The target is a DNA-binding transcriptional regulator of the PadR family, from Streptomycetaceae. The site combines a helical surface with neighbouring strands and their connecting loop, and the binder is a 125-residue nanobody. Nothing here is measured: structures and binding effects alike are computational predictions.

The target sequence is: MADRQLHEPTRLVLTALADAPRHGYAILQEVLTITEGRTRMLTGTLYTALDRLLQQGLIRIDHEEVVAGRLRRSFALTEQGRHTLTEETARLRAGVTEAERRLALGAPQPKLRTNWGTA

The starting nanobody is: QVQLVESGGGSVQAGGSLRLSCAASGQLSSSYAIGWFRQAPGKEREGVAALAVGDGKTYYADSVKGRFTVSLDNAKNTVYLQMNSLKPEDTALYYCAAGRALIELSLRPEDYDYWGQGTQVTVSA

Modelled complex:
């Protein structure tokens, strides 16, 4: 099979589930927290991501509970989902490491600060 | 866009059975649910049963558990409500509705976006 990068919404959902099972609204809030407010995932985007991840076997329904006339569903990573996220995390880390290495090689050398006398 | 047409309503004696059909125009995506609702004269519309299209999960109101069964025929794009052991208090106009359900499967009318016109069920004592 061809190896492909995870789309960012899919990766964010997997990340939001890495430490605990969560229901849909909790996933949306966790994505916002993970991205420090930069990404407010639309509900439709979440539905598409969850459906795809279920079909791929990367997440599962962990439990369901009745709350005020609604059967709420919570999702969790499968073993395959955890493995997939681990591999993607390693790929992203390698990219960051290489970028930092090249930035450091091109950085101006630091100069010693010259203190001018103060009172 | 989903259009829903109910059929199968009618009159029956208490203890009898009826099967309602909800035919959907257009394909129901796996993120959708079909809910059955009912409204008796002078009462608010109430959820009866719901079925999630994606995995077939069902959820029933306490008042109908064990008597009503909801099912889906994907080939016909049709959801059924099998109503057994009918009681006079089941008399109502029955509606099917469609709404998003992957996160929650709801018996609340406000969670549904598309509605049929309803089919009457009358149960005689």
């Amino acid at each position: 099979m061809a190896d492909r990068q995870l789309h960012e919404p899919t990766r964010l959902v997997l990340t939001a589930l890495a430490d605990a099972p969560r229901h849909g609204y909790a996933i949306l809030q966790e994505v916002l927290t993970i991205t420090e407010g930069r990404t407010r995932m639309l509900t439709g985007t979440l539905y598409t991501a969850l459906d795809r991840l279920l079909q791929q076997g990367l997440i599962r329904i962990d439990h369901e509970e009745v709350v005020a006339g609604r059967l709420r569903r919570s999702f969790a990573l499968t073993e395959q989902g955890r493995h997939t996220l681990t591999e993607e995390t390693a790929r992203l880390r390698a990219g960051v490491t290489e970028a930092e290495r090249r930035l450091a090689l091109g950085a101006p050398q630091p100069k010693l600060r010259t203190n001018w006398g103060t009172a | 866009q989903v259009q829903l047409v109910e059929s199968g309503g009618g009159s029956v004696q208490a203890g009898g059975s009826l099967r309602l059909s909800c035919a959907a125009s257009g394909q129901l995506s796996s993120s959708y649910a079909i809910g059955w609702f009912r409204q008796a004269p002078g009462k608010e519309r109430e959820g009866v049963a719901a079925l999630a299209v994606g995995d077939g999960k069902t959820y029933y109101a306490d008042s109908v558990k064990g008597r009503f069964t909801v099912s889906l025929d994907n080939a016909k794009n049709t959801v059924y409500l099998q109503m057994n052991s009918l009681k006079p208090e089941d008399t109502a106009l029955y509606y099917c509705a469609a709404g998003r359900a992957l996160i929650e499967l709801s018996l609340r009318p406000e969670d549904y976006d598309y509605w049929g016109q309803g089919t009457q069920v009358t149960v005689s004592a």

Numbering runs sequentially along each chain, without an antibody scheme. The nanobody's CDR3 loop pairs its backbone with target G69, L71 and R73 and reaches the helix bearing Y47. CDR2 lies against the strands, and CDR1 meets target D51. Every swap is in the nanobody, and each candidate is built from and compared with the incumbent, the best design so far.

How is the thermodynamic favourability of binding affected by K57R, A101G and E104P, where K57 forms a salt bridge with target E64, A101 grazes R73, and E104 bridges to R70 and R72?

It is predicted to fall steeply, and no reliable pose emerges. Proline may distort the paired backbone and glycine may loosen it, but neither swap is isolated.

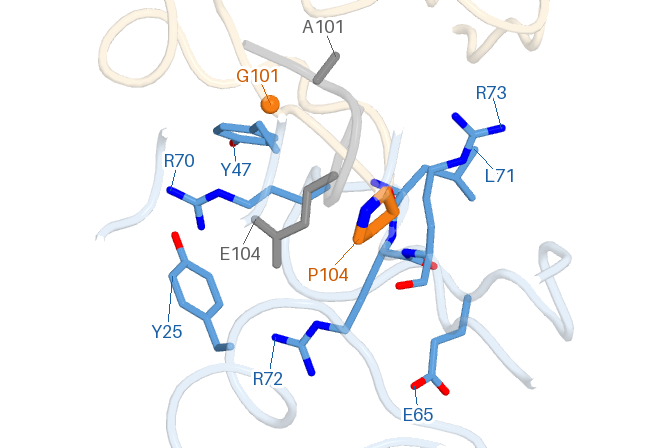
E104P and A101G are overlaid on the earlier pose near target R70, R72 and R73, with old side chains gray, new ones orange and target residues blue. These views use one predicted model apiece and draw its polar contacts as dashes; the text follows the consensus of the predictions, so the two can differ.

How does S31T rate as a modification, at a CDR1 serine with no lasting target contact?

Beneficial, the prediction says, and it becomes the incumbent. T31 rests against target Y47 and D51, probably because its extra methyl group helps it reach the helix.

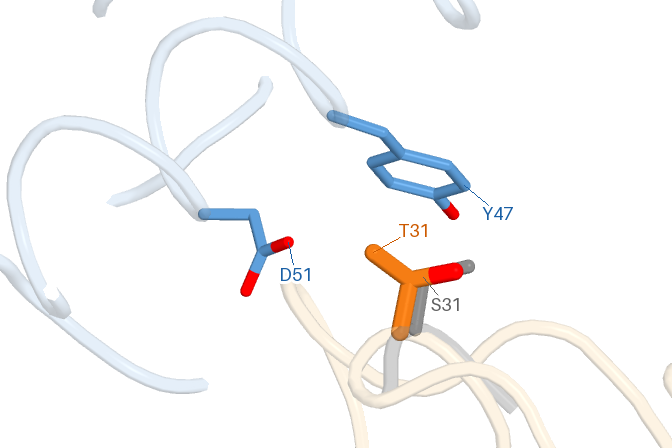
S31T is shown beside target Y47 and D51.

Do A101R and R108M damage binding, given that A101 grazes target R73, while R108 touches G69 and R70 and hydrogen-bonds to the A68 backbone?

They do; predicted binding suffers greatly. R101 finds no steady partner, and M108 keeps the packing but loses the hydrogen bond. Binder E110 gains a salt bridge with target R70, yet arginine may be too bulky at 101.

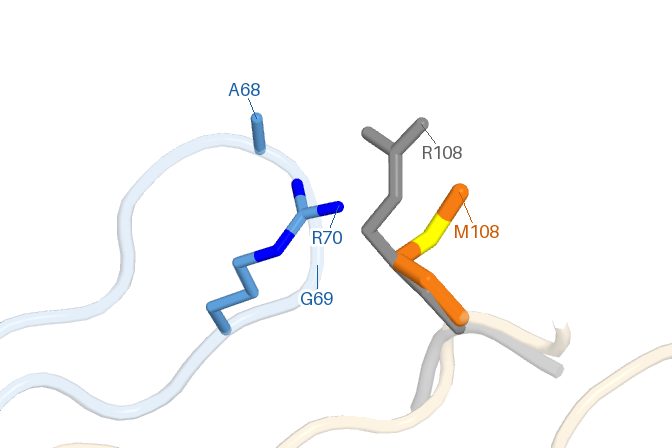
R108M is shown with target A68, G69 and R70.

How do R100K, S106N and D111Y change affinity, when R100 leans on target Y47, S106 skims G69 and R70, and D111 forms a salt bridge with R70?

They are predicted to lower it. K100 still meets Y47 and N106 contacts R70, but Y111 loses its partner, and binder E104 releases target R72. The lost charge pairs may be responsible.

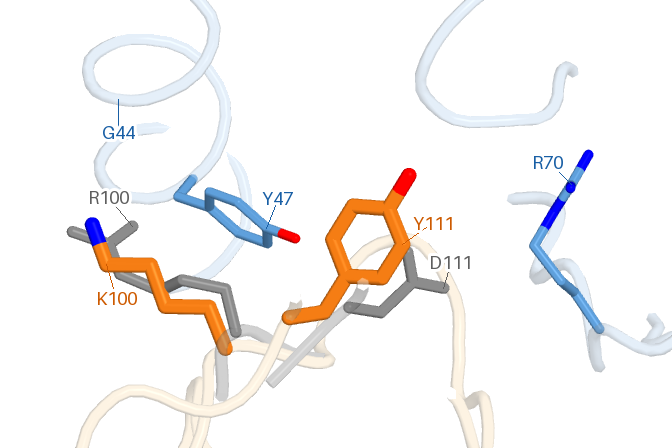
R100K and D111Y appear with target G44, Y47 and R70.

Does I103A favour or disfavour binding, where this CDR3 isoleucine nestles among target G24, Y25, L46 and Y47?

It disfavours binding in the model. A103 retains the backbone hydrogen bond to target R73 but packs only against Y47, suggesting that this largely nonpolar patch needs a bigger side chain.

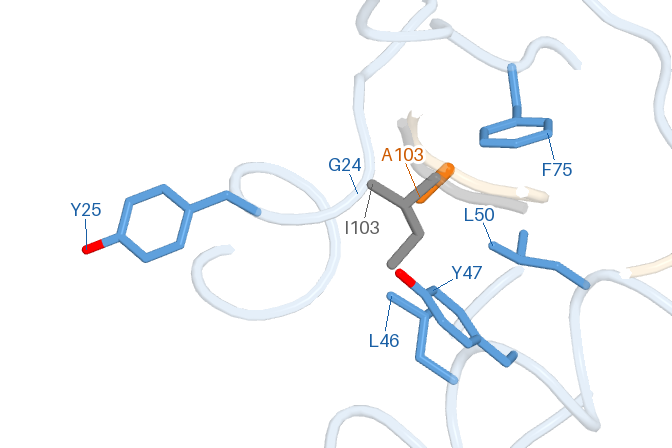
I103A is shown among target G24, Y25, L46 and Y47.

Is Y59F with S106E affinity-enhancing, affinity-reducing or neutral, when CDR2's Y59 covers target V66, G69, R70 and L71, and S106 skims G69 and R70?

Strongly affinity-reducing, by prediction, with no dependable pose. The contacts do not explain why, and the two swaps cannot be separated here.

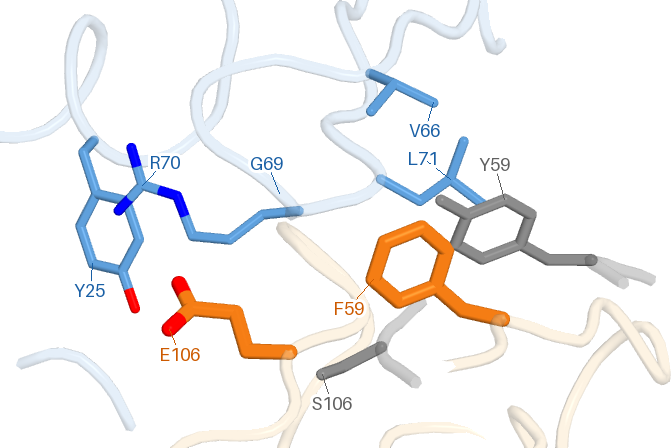
Y59F and S106E appear with target V66, G69, R70 and L71.

What happens to the favourability of binding with L107E, at a CDR3 leucine whose backbone hydrogen-bonds to target G69?

The computed favourability drops sharply, and the nanobody cannot be placed reliably. Glutamate could make the same backbone bond, so leucine's nonpolar side chain may instead support the shape of CDR3.

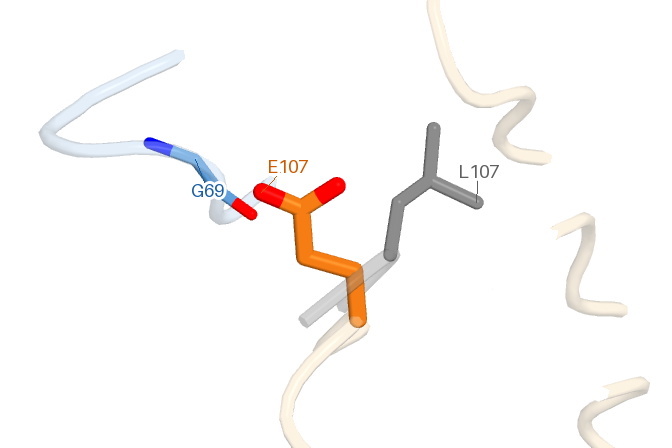
L107E is shown beside target G69.

How do D55L, S106H and L107E rate, when CDR2's D55 forms a salt bridge with target R73, S106 skims G69 and R70, and L107 bonds to G69?

Very harmful, according to the prediction, with no trustworthy pose. L107E alone produces a similar result, so little can be concluded about its companions.

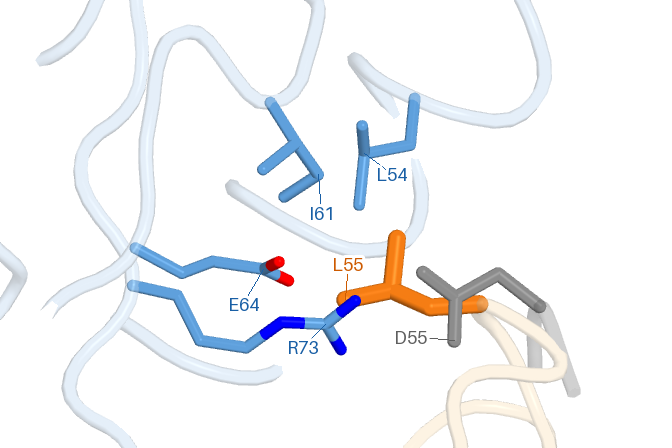
D55L is overlaid on the earlier pose near target L54, I61, E64 and R73.

Do L102T, I103M and E104W damage binding, given that L102 touches target Y47, L50 and D51, I103 fills the patch around L46, and E104 pairs with R70 and R72?

They don't; predicted binding improves, and all three carry forward. T102 keeps the packing and adds a hydrogen bond to D51, M103 reaches L50, and W104 lies against R70. The new hydroxyl and reshaped packing may outweigh the loss of E104's salt bridges and binder S30's bond to D51, though no single swap can take the credit.

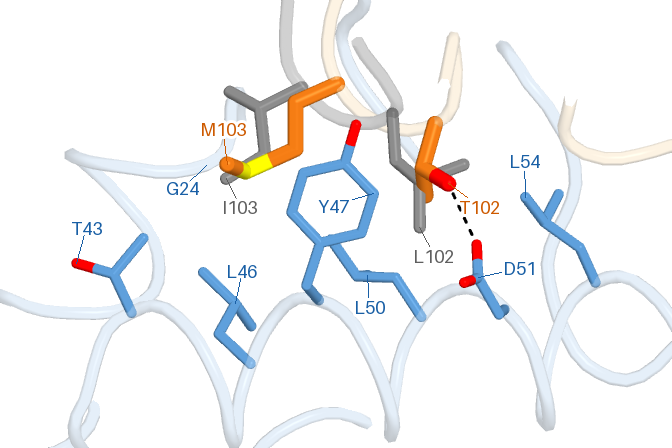
I103M and L102T appear with target L46, Y47, L50 and D51.

How do Y59F and L105I change affinity, where Y59 covers target V66, G69, R70 and L71, and L105 meets L71 through packing and a backbone bond?

They are expected to raise it, giving a new incumbent. F59 keeps the same partners, I105 adds contact with target R73, and binder A101 gains a backbone hydrogen bond to R73. Isoleucine's branching may suit the extended backbone. Tyrosine's hydroxyl looks dispensable, which casts suspicion on S106E in the earlier pairing.

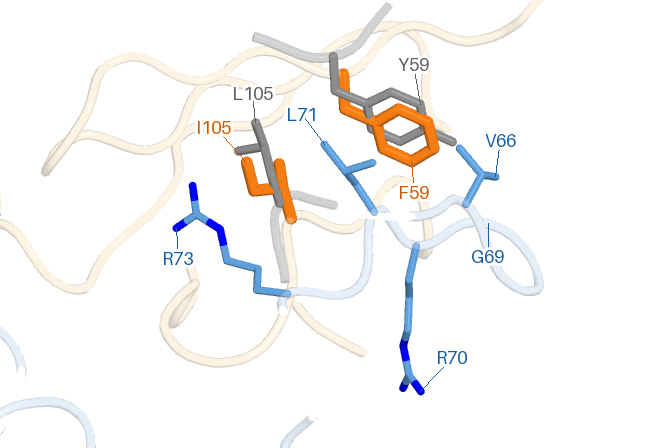
Y59F and L105I are shown with target V66, L71 and R73.

Do K57R and R100F favour binding, when K57 touches target L71 and pairs with E64, and R100 touches Y47 and now pairs with D51?

They disfavour it in the model. R57 keeps its salt bridge but approaches the positive target R73, while F100 keeps Y47 and gives up D51. Both repulsion and the missing charge pair could contribute.

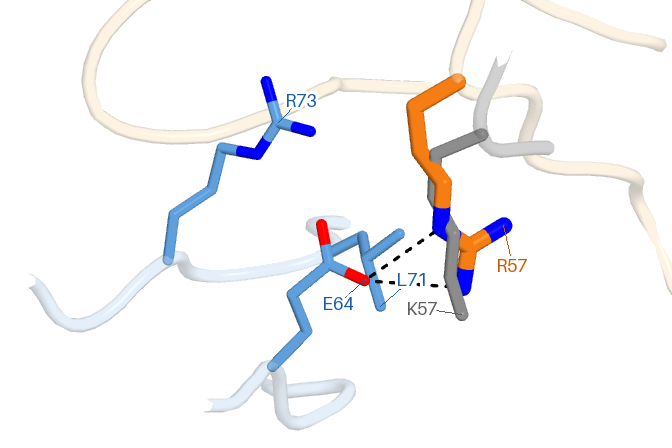
K57R appears with target E64, L71 and R73.

Where does a candidate with T102I, I105L and R108D fall on affinity, given that T102 hydrogen-bonds to target D51, I105 touches L71 and R73, and R108 bonds to the A68 backbone?

It is computed to be affinity-reducing. I102 reaches target F75 and D108 forms a salt bridge with R70, but both hydrogen bonds disappear, as do the packing against R73 and binder L107's bond to G69. The gains apparently fail to cover the losses.

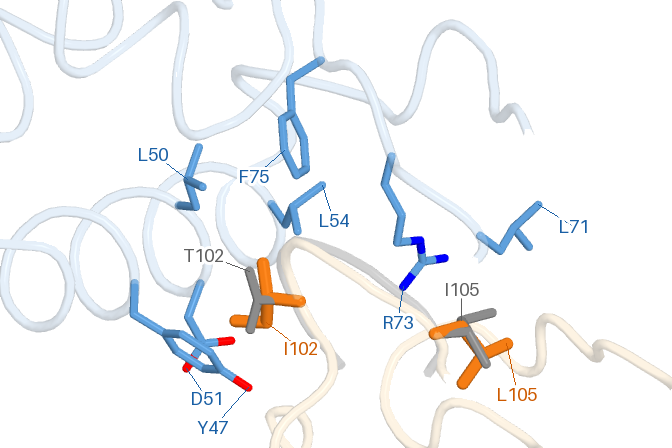
T102I and I105L are shown with target D51, L71, R73 and F75.

How is the favourability of binding affected by A52P, at a CDR2 alanine that only brushes target R73?

It goes down in the prediction. P52 makes equally little contact, but binder D55 and K57 lose their salt bridges, although D55 gains a backbone hydrogen bond to R73. Proline probably shifts the loop that positions them.

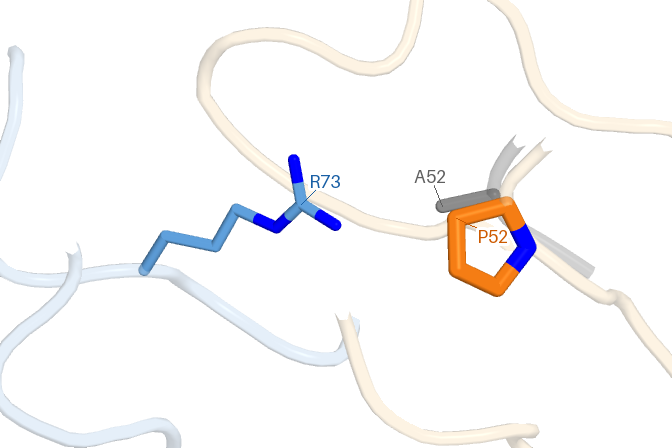
A52P is shown beside target R73.

How do I105F, S106G and D111E rate, when I105 sits against target L71 and R73, S106 skims G69 and R70, and D111 pairs with R70?

Severely harmful, by computation. The new residues keep those contacts, but binder F59 leaves R70 and L107 loses its bond to G69. A bulky ring or a flexible glycine might unsettle the fit, though the contacts hardly explain so large a drop.

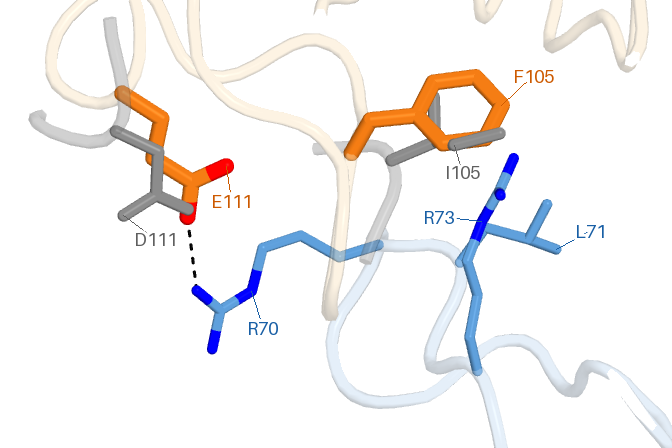
I105F and D111E appear with target R70, L71 and R73.

Does D111W damage binding, at the CDR3 aspartate paired with target R70?

It does; modelled binding suffers. W111 lies against R70 and some packing is gained elsewhere, but the salt bridge and binder L107's bond to G69 vanish. Aspartate may help hold this end of the interface in place.

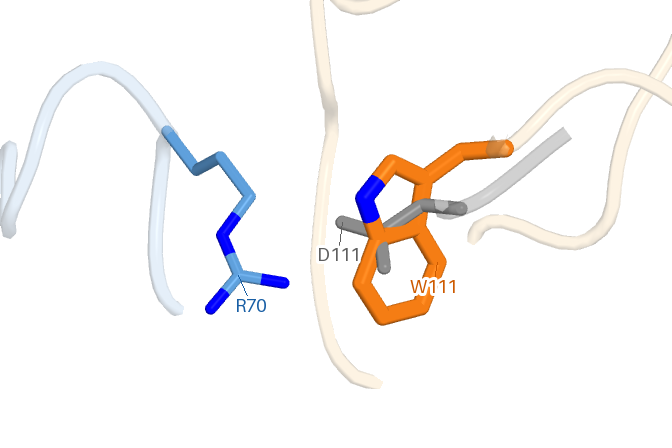
D111W is shown beside target R70.

How does A101E change affinity, where A101 makes a backbone hydrogen bond to target R73?

It is predicted to lower it greatly. E101 has no stable contact, and neighbouring T102 loses target Y47 and D51. Together with the arginine candidate, this suggests that long side chains fit poorly here, whichever charge they carry.

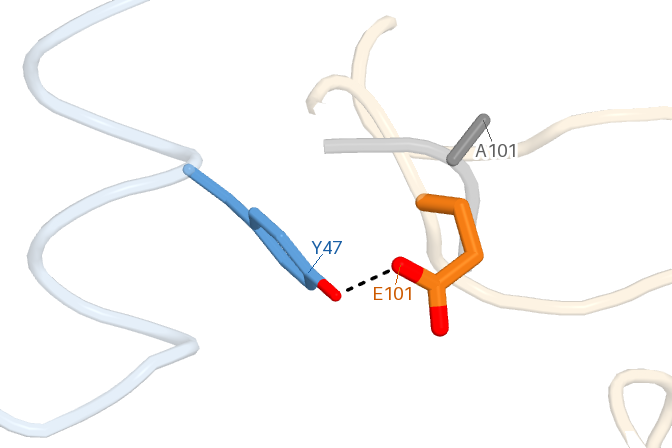
A101E appears near target Y47, with the old binder overlaid on the new pose.

Do K57Y, S106R and L107A favour or disfavour binding, when K57 meets target E64 and L71, S106 skims G69 and R70, and L107 bonds to G69?

They strongly disfavour predicted binding, leaving no convincing pose. A lost salt bridge, a positive charge near R70 and removal of the leucine are all plausible causes.

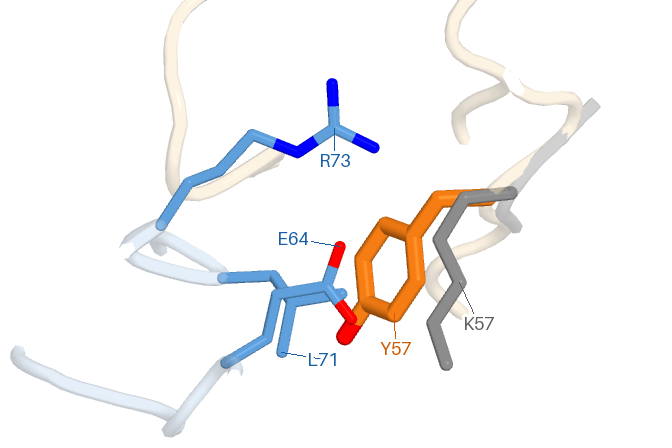
K57Y is overlaid on the earlier pose near target E64, L71 and R73.

Is T31I affinity-enhancing, affinity-reducing or neutral, at the CDR1 threonine resting on target D51?

Sharply affinity-reducing in the model, with no reliable placement. Isoleucine is larger than serine or threonine and lacks their hydroxyl, which probably suits the charged D51 poorly.

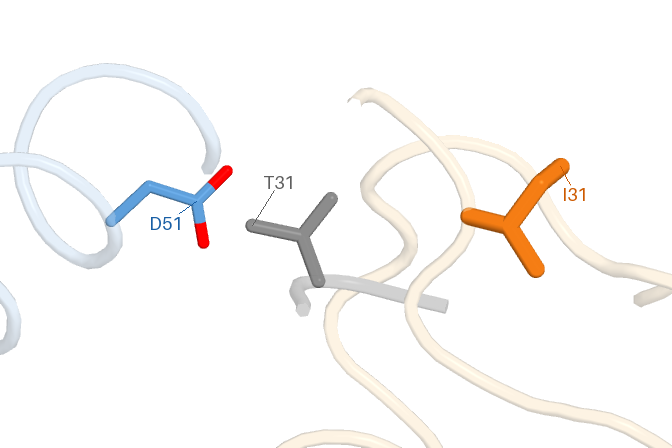
T31I is overlaid on the earlier pose beside target D51.

The best design overall carries S31T, Y59F, L102T, I103M, E104W and L105I. Its interface is confidently modelled, and it is predicted to bind far better than the starting nanobody.

Its sequence is: QVQLVESGGGSVQAGGSLRLSCAASGQLSSTYAIGWFRQAPGKEREGVAALAVGDGKTFYADSVKGRFTVSLDNAKNTVYLQMNSLKPEDTALYYCAAGRATMWISLRPEDYDYWGQGTQVTVSA

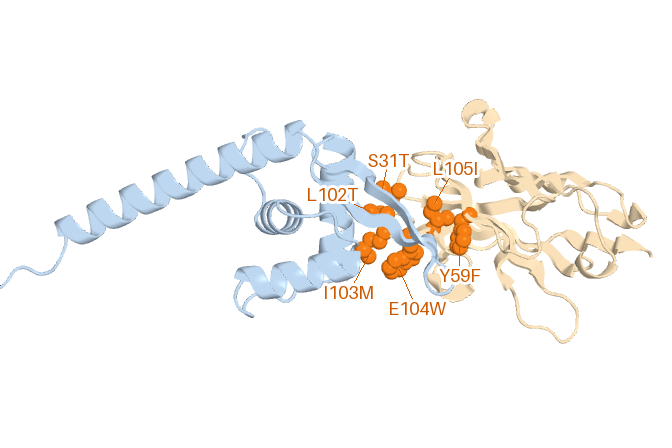
The final complex shows the target in pale blue, the nanobody in pale orange and the changed side chains as orange spheres.

What does this target want from a binder?

The predictions favour a CDR3 whose backbone at 103, 105 and 107 pairs with target R73, L71 and G69. They prefer a small alanine at 101, a sizeable nonpolar residue at 103 and leucine at 107. Threonine at 102, tryptophan at 104, isoleucine at 105 and phenylalanine at 59 also fit, though their support comes from combined swaps. Around this core, they favour threonine at 31 and complementary charges: binder D55 with target R73, K57 with E64, R100 with D51, and D111 with R70.

They discourage long charged residues at 101, glutamate at 107, isoleucine at 31, proline at 52 and aromatic rings at 111. Serine 106 and arginine 108 seem safest left alone, although neither is ever swapped by itself.